Student: How can a small helical protein grip a surface that mixes exposed hydrophobic side chains with charges of both signs? My target is the MlaB component of a Streptomyces ABC-type transporter.

Target: MSPEPARPRPAAAAPVPAGPRLDVYPLTGRRGFRAAGEVSLPTRVIWERALERAVREGEDVYYLELSALTFVDVAGAGVLADAARSLGEGRRLVLHRPPGSLPRVLDLLWPGLAGIEVSAS

Starting minibinder: SNYGVSEEDLETIREVLKEGGLEPEKWAEKLVRKNPEAAKETVRKYLRGELSMKEAFDEFIDALA

In silico complex, binder last:
């Protein structure tokens, strides 16, 4: 008398769904990082850690290459604003090619914020 | 007044703005007051599947700026 075999688990038939992700890579040749993906609740810790590092590094200019970001929510813009406000005088974050909504959200909700420069190039 | 924007479209706007992290009642009112035709256009594109929710949010931010 054979025991009932356990039902096989369904094979993963589909690719991993494209859920929110954020990858952060150090830049070579300058102080900064490149971020790819999106900034939202599931990725917020990654974004926060990257910006905490940017603040700690004590550089006059720190580069954020953002051309591969597809989305930044308001809370993510807030992390960036807080990092900018934590900089000392004479320091700035340079945003290279951010998603267009990011500078606009900053202007709408953090008007007059110092420490951020947006670069088209 | 909803500035010529239907209540159904307003509800869609609120949902998209909330997902992006804006307070939905206040910012939907500001959006439709400032740029009701752009808001309606974005809602149509979103409902037709031409825009993702994040792309619709970005367009709403453009219309607010």
């Amino acid at each position: 008398m054979s025991p009932e075999p356990a039902r096989p688990r369904p094979a993963a038939a589909a690719p991993v769904p494209a859920g929110p992700r954020l990858d952060v890579y150090p830049l070579t040749g300058r102080r900064g990082f490149r971020a790819a993906g999106e900034v939202s609740l599931p990725t917020r810790v990654i974004w926060e850690r990257a910006l905490e590092r940017a603040v700690r590094e004590g550089e006059d200019v720190y580069y954020l290459e953002l051309s591969a970001l597809t989305f930044v929510d308001v809370a993510g813009a807030g992390v960036l604003a807080d990092a900018a406000r934590s900089l000392g005088e004479g320091r700035r974050l340079v945003l290279h090619r951010p998603p267009g909504s990011l500078p606009r959200v900053l202007d709408l909700l953090w008007p007059g914020l110092a420490g951020i420069e947006v670069s088209a190039s | 007044s909803n500035y010529g924007v239907s209540e159904e479209d307003l509800e869609t706007i609120r949902e998209v703005l909330k997902e992006g992290g804006l307070e939905p009642e206040k910012w939907a009112e500001k959006l439709v007051r400032k740029n009701p035709e752009a808001a309606k256009e974005t809602v149509r594109k979103y409902l037709r599947g031409e825009l993702s929710m994040k792309e619709a949010f970005d367009e709403f931010i453009d219309a607010l700026a």

Tutor: It has to cover the greasy patches while accommodating the polar groups. All structures and binding effects here are model predictions, with nothing measured. Initially, binder G20 and L22 meet target V74, and W27 meets target L109. Along the binder's fourth helix, K54 and F57 lie against target F71, D58 and I61 against target S101, and D62 against target R104.

Student: If K40R, D62E and A65P are the only differences in the opening round, does binding stay the same?

Tutor: No, it is predicted to increase. Position 62 trades its salt bridge with target R104 for packing on G100 and a hydrogen bond to the S101 backbone. At the binder's tail, where A65 rested against R104, the backbones of P65 and L64 now hydrogen-bond to it. Position 40 makes no lasting contact either way. Proline may steady the tail, though credit cannot be divided. This becomes the parent sequence.

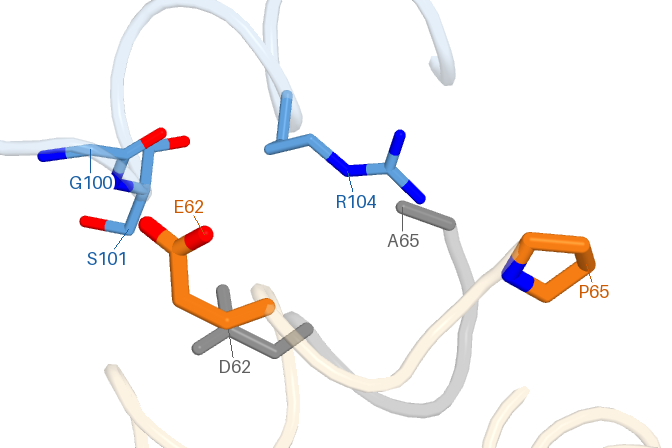
D62E and A65P near target G100, S101 and R104, with old side chains gray, new ones orange and target residues blue. Here and below, any dashes link polar atoms that lie close in one sampled model; the discussion ignores those that don't recur across predictions.

Student: How do G20I and P65I change affinity?

Tutor: They probably lower it sharply; no reliable complex emerges. The parent's G20, in the first helix, shares a backbone hydrogen bond with target V74. Branched isoleucine may obstruct that close approach, or replacing P65 may disturb the tail's hold on R104.

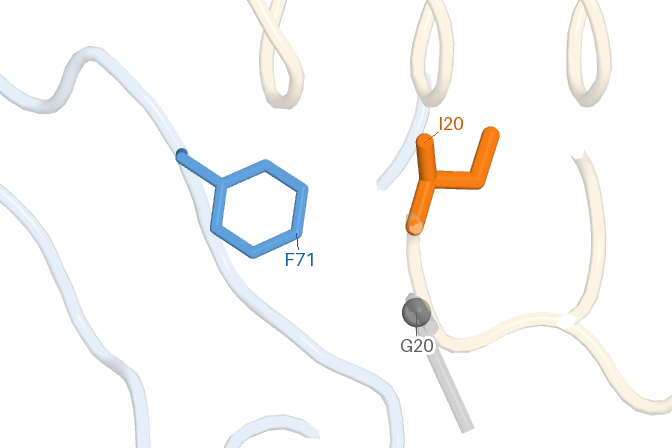
G20I overlaid on the parent's pose, near target F71.

Student: With G21Q, K54T and E62V, is binding tightened or loosened?

Tutor: Greatly loosened, by the look of the prediction, which finds no convincing placement. Loop residue G21 only grazes target V74, but K54 packs against target E38 and F71 and forms a salt bridge with E38. Threonine cannot supply that charge, and valine lacks E62's polar tip.

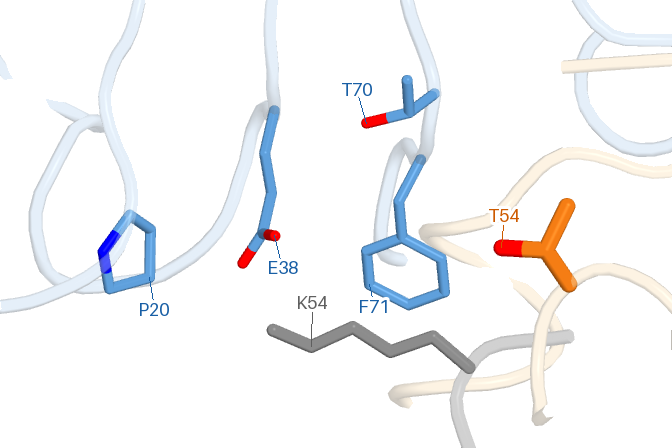
K54T overlaid on the parent's pose, near target E38, T70 and F71.

Student: Are L22V, K54Q and I61P likely to hurt the interaction?

Tutor: Yes, badly, and the model cannot dock this variant with confidence. Valine shortens the loop residue touching target V74 and L109, and glutamine removes K54's charge. Proline may distort the helix where I61 meets target S101, R104 and V105.

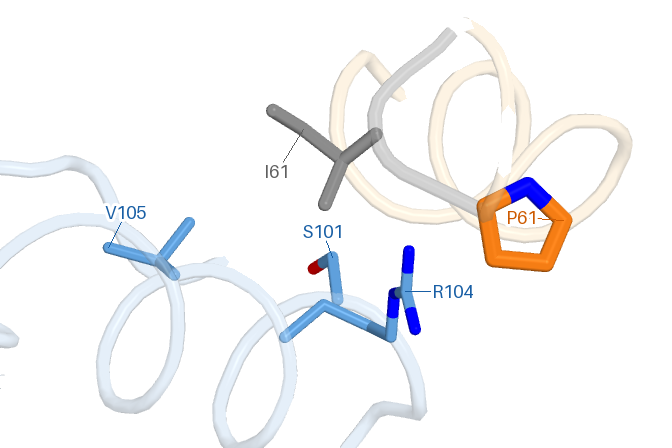
I61P overlaid on the parent's pose, near target S101, R104 and V105.

Student: True or false: K54M with D58S changes binding very little.

Tutor: False; predicted binding deteriorates greatly. Methionine still lies against target E38 and F71, but without the salt bridge. Serine merely brushes target S101, where aspartate made a hydrogen bond. Packing alone seems a poor substitute for these polar links.

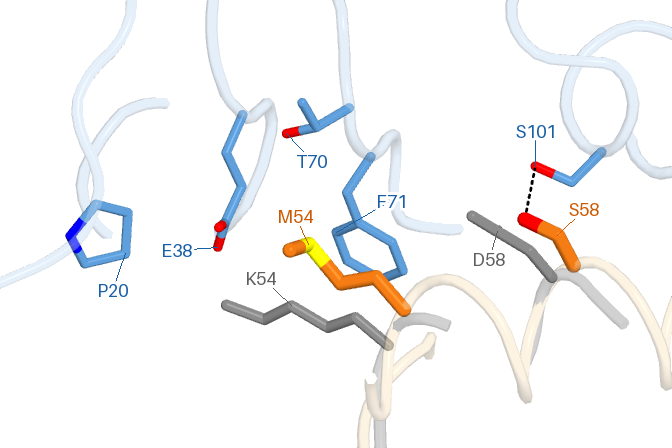
K54M and D58S near target E38, F71 and S101.

Student: With only V16I and I61V changed, does binding stay the same?

Tutor: No, it is expected to increase, and both substitutions carry forward. Position 16, in the first helix, has no stable target contact before or after. V61 keeps target S101 and V105 but lets go of R104. A smaller side chain may fit more comfortably, or I16 may improve the binder's own packing; the contacts do not settle it.

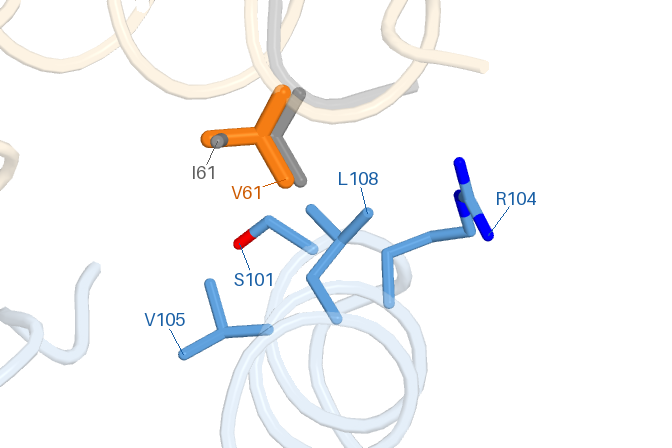
I61V near target S101, R104 and V105.

Student: What do L22K and K54R do to affinity?

Tutor: They probably lower it steeply, leaving no trustworthy pose. Arginine preserves the positive charge facing target E38, though in a different shape. Lysine puts a charge where L22 covers hydrophobic target V74, which could be costly.

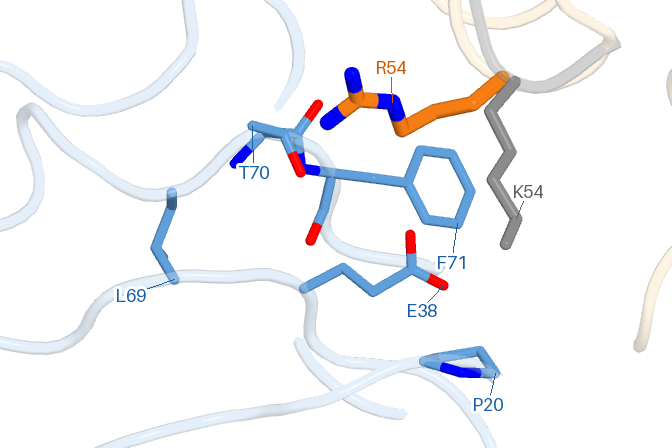
K54R overlaid on the parent's pose, near target E38, T70 and F71.

Student: Do A28G and E62D tighten or loosen binding?

Tutor: They loosen it, the model suggests. Shorter aspartate gives up the contact with target G100 and only skims R104. Position 28 stays off the interface, but glycine could weaken the binder's second helix.

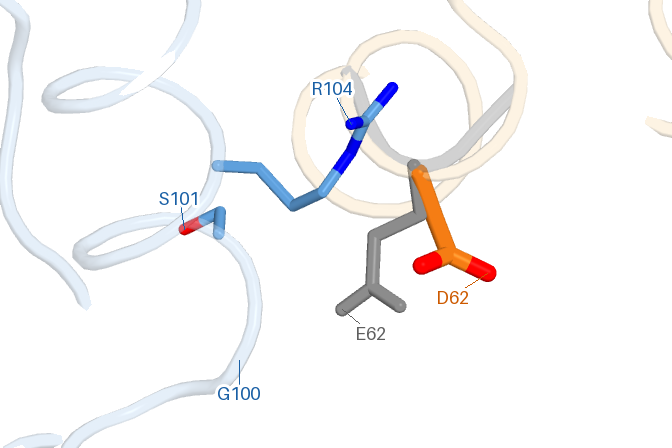
E62D near target G100, S101 and R104.

Student: Are K54W, F57A and D58L likely to hurt?

Tutor: Yes, severely; no credible complex is predicted. Tryptophan cannot form the salt bridge with target E38, alanine removes the ring lying against target F71, and leucine's side chain cannot hydrogen-bond to target S101.

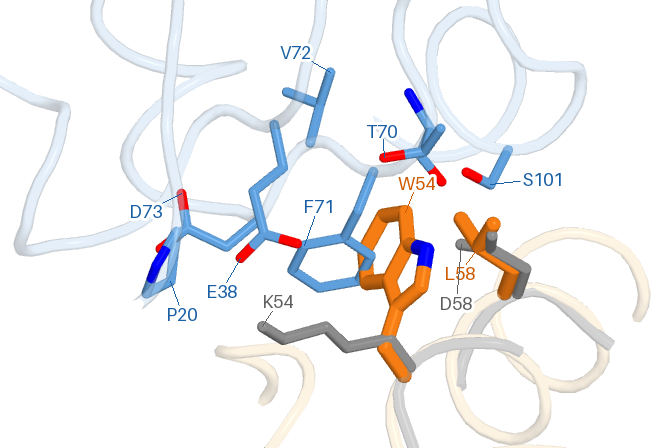
K54W and D58L overlaid on the parent's pose, near target E38, F71 and S101.

Student: True or false: K54F with P65M makes little difference.

Tutor: False; computed binding falls sharply. F54 keeps target F71 but loses E38, while M65 leans on target R104 without the backbone hydrogen bond. D58 shifts its bond to the target's S101 backbone and gains a salt bridge with R104, but V61 leaves S101 and E62 leaves G100. The new bridge apparently cannot offset the losses.

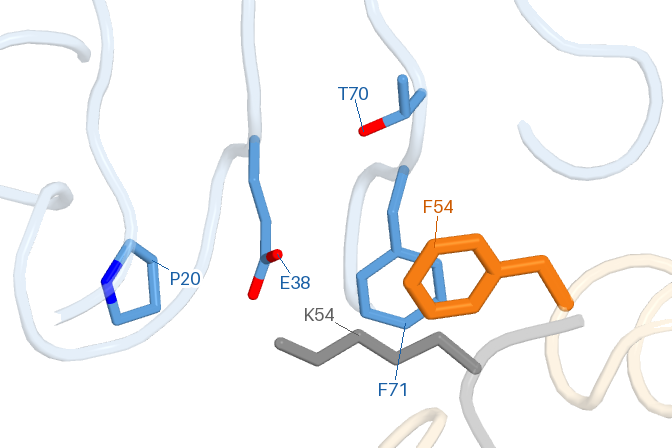
K54F near target E38, T70 and F71.

Student: If only G21K and P65S differ from the parent sequence, is binding unchanged?

Tutor: No, it is predicted to drop greatly, with the binder's placement uncertain. Lysine may strain a loop shaped by glycine beside target V74, and serine may loosen the tail's hold on R104.

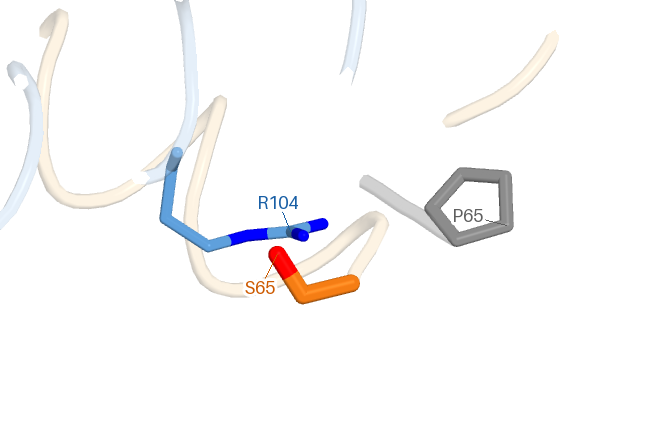
P65S overlaid on the parent's pose, near target R104.

Student: How do K54N, D58N and V61Y affect affinity?

Tutor: They probably reduce it drastically, and no dependable pose remains. N54 lacks the charge to pair with target E38, and tyrosine may be too bulky for valine's place against target S101 and V105. N58 could still hydrogen-bond, but its own effect is hidden.

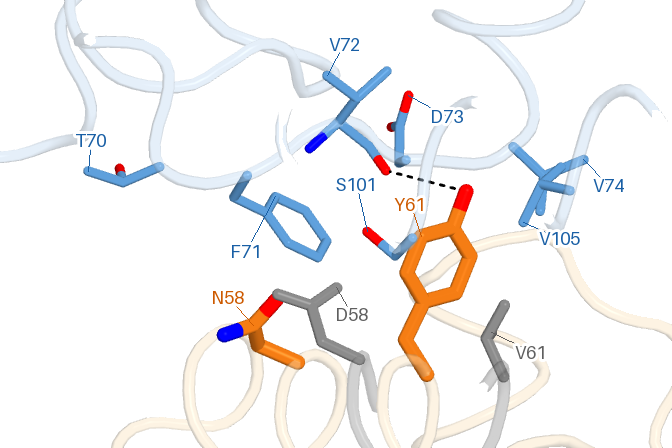
V61Y and D58N near target T70, F71, S101 and V105.

Student: With V61I and P65A, is binding tighter or looser?

Tutor: Looser, according to the prediction. Isoleucine adds target R104 and L108 to its contacts, yet both L64 and position 65 lose their backbone hydrogen bonds to R104, and E62 leaves target G100. Broader packing need not make a better interface.

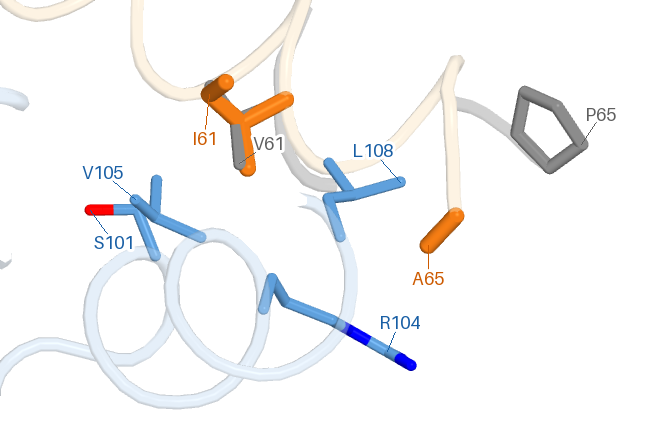
V61I and P65A near target S101, R104, V105 and L108.

Student: Would L22Y and V61Y hurt the interaction?

Tutor: Yes, probably a great deal; the model finds no convincing arrangement. Large rings replace the aliphatic side chains against target V74 and against S101 and V105, so crowding at either spot is plausible.

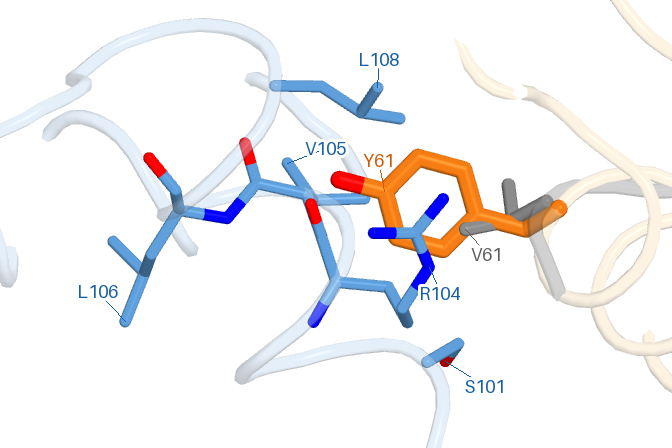
V61Y overlaid on the parent's pose, near target S101, V105 and L108.

Student: True or false: F57Y with D58N barely changes binding.

Tutor: False; predicted binding improves, and this becomes the parent sequence. Tyrosine preserves the ring against target F71. Asparagine keeps the packing and hydrogen bond with target S101 and adds a bond to the T70 backbone. Its amide can donate hydrogen bonds, unlike charged aspartate, which may explain the gain, though tyrosine could contribute.

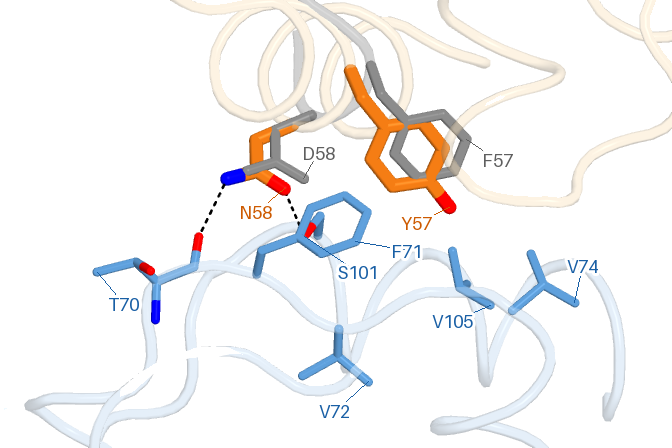
D58N and F57Y near target T70, F71 and S101.

Student: With K54E and E62N as the only changes, does binding hold steady?

Tutor: No, it is expected to decrease. E54 still packs against target E38 and F71, but the salt bridge gives way to neighbouring negative charges. N62 keeps target G100 and gains a bond to the S101 backbone, so repulsion is the likelier cause.

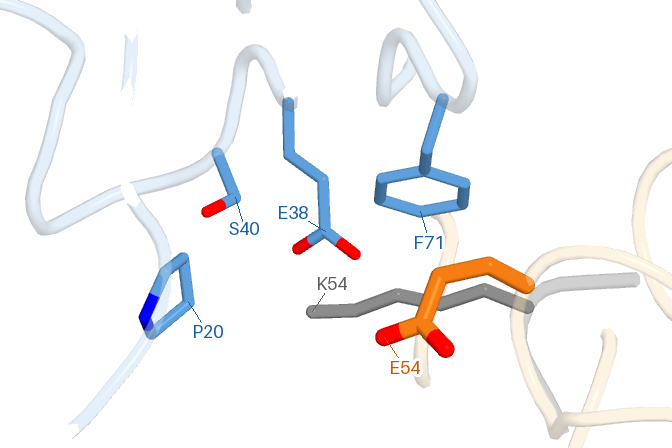
K54E near target E38 and F71.

Student: How do G20Q, L22V and N58E change affinity?

Tutor: They probably lower it substantially, with no reliable docking. Glutamine adds bulk and valine shortens the reach beside target V74. Glutamate lacks the amide that links N58 to target T70 and S101.

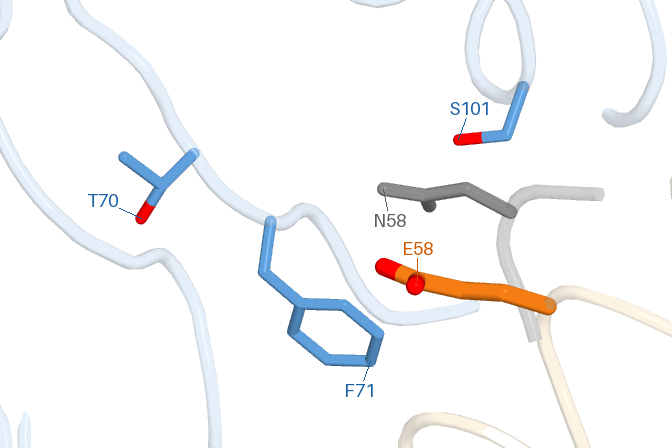
N58E overlaid on the parent's pose, near target T70, F71 and S101.

Student: Which design comes out best overall?

Tutor: The one combining V16I, K40R, F57Y, D58N, I61V, D62E and A65P. It is predicted to bind far better than the start, with a confidently modelled interface.

Final minibinder: SNYGVSEEDLETIREILKEGGLEPEKWAEKLVRKNPEAARETVRKYLRGELSMKEAYNEFVEALP

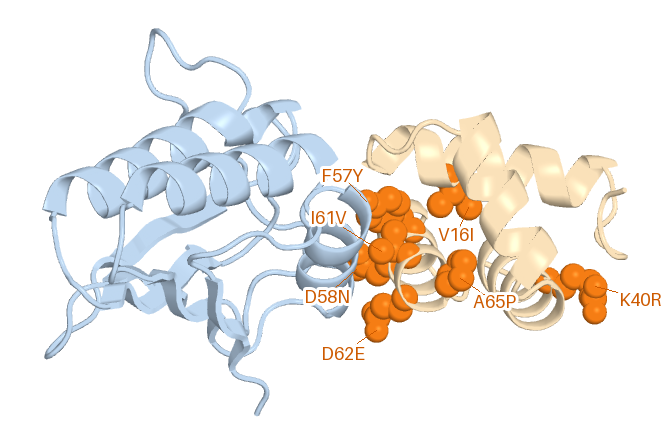
The final complex, with the target pale blue, the binder pale orange and side chains that differ from the start as orange spheres.

Student: So what does this target want from a binder?

Tutor: The predictions favor glycine at binder position 20 and leucine at 22 against target V74, with W27 covering target L108 and L109. On the fourth helix they favor lysine at 54 for target E38 and F71, an aromatic ring at 57 for F71, and asparagine at 58 bridging T70 and S101. Compact valine at 61 and glutamate at 62 suit target S101 and G100, while proline at 65 accompanies the tail's backbone bonds to R104.

They disfavor replacing K54 or either glycine at 20 and 21, putting charge or bulk at 22, and putting tyrosine or proline at 61. Since substitutions always come in groups, each of these preferences is an inference.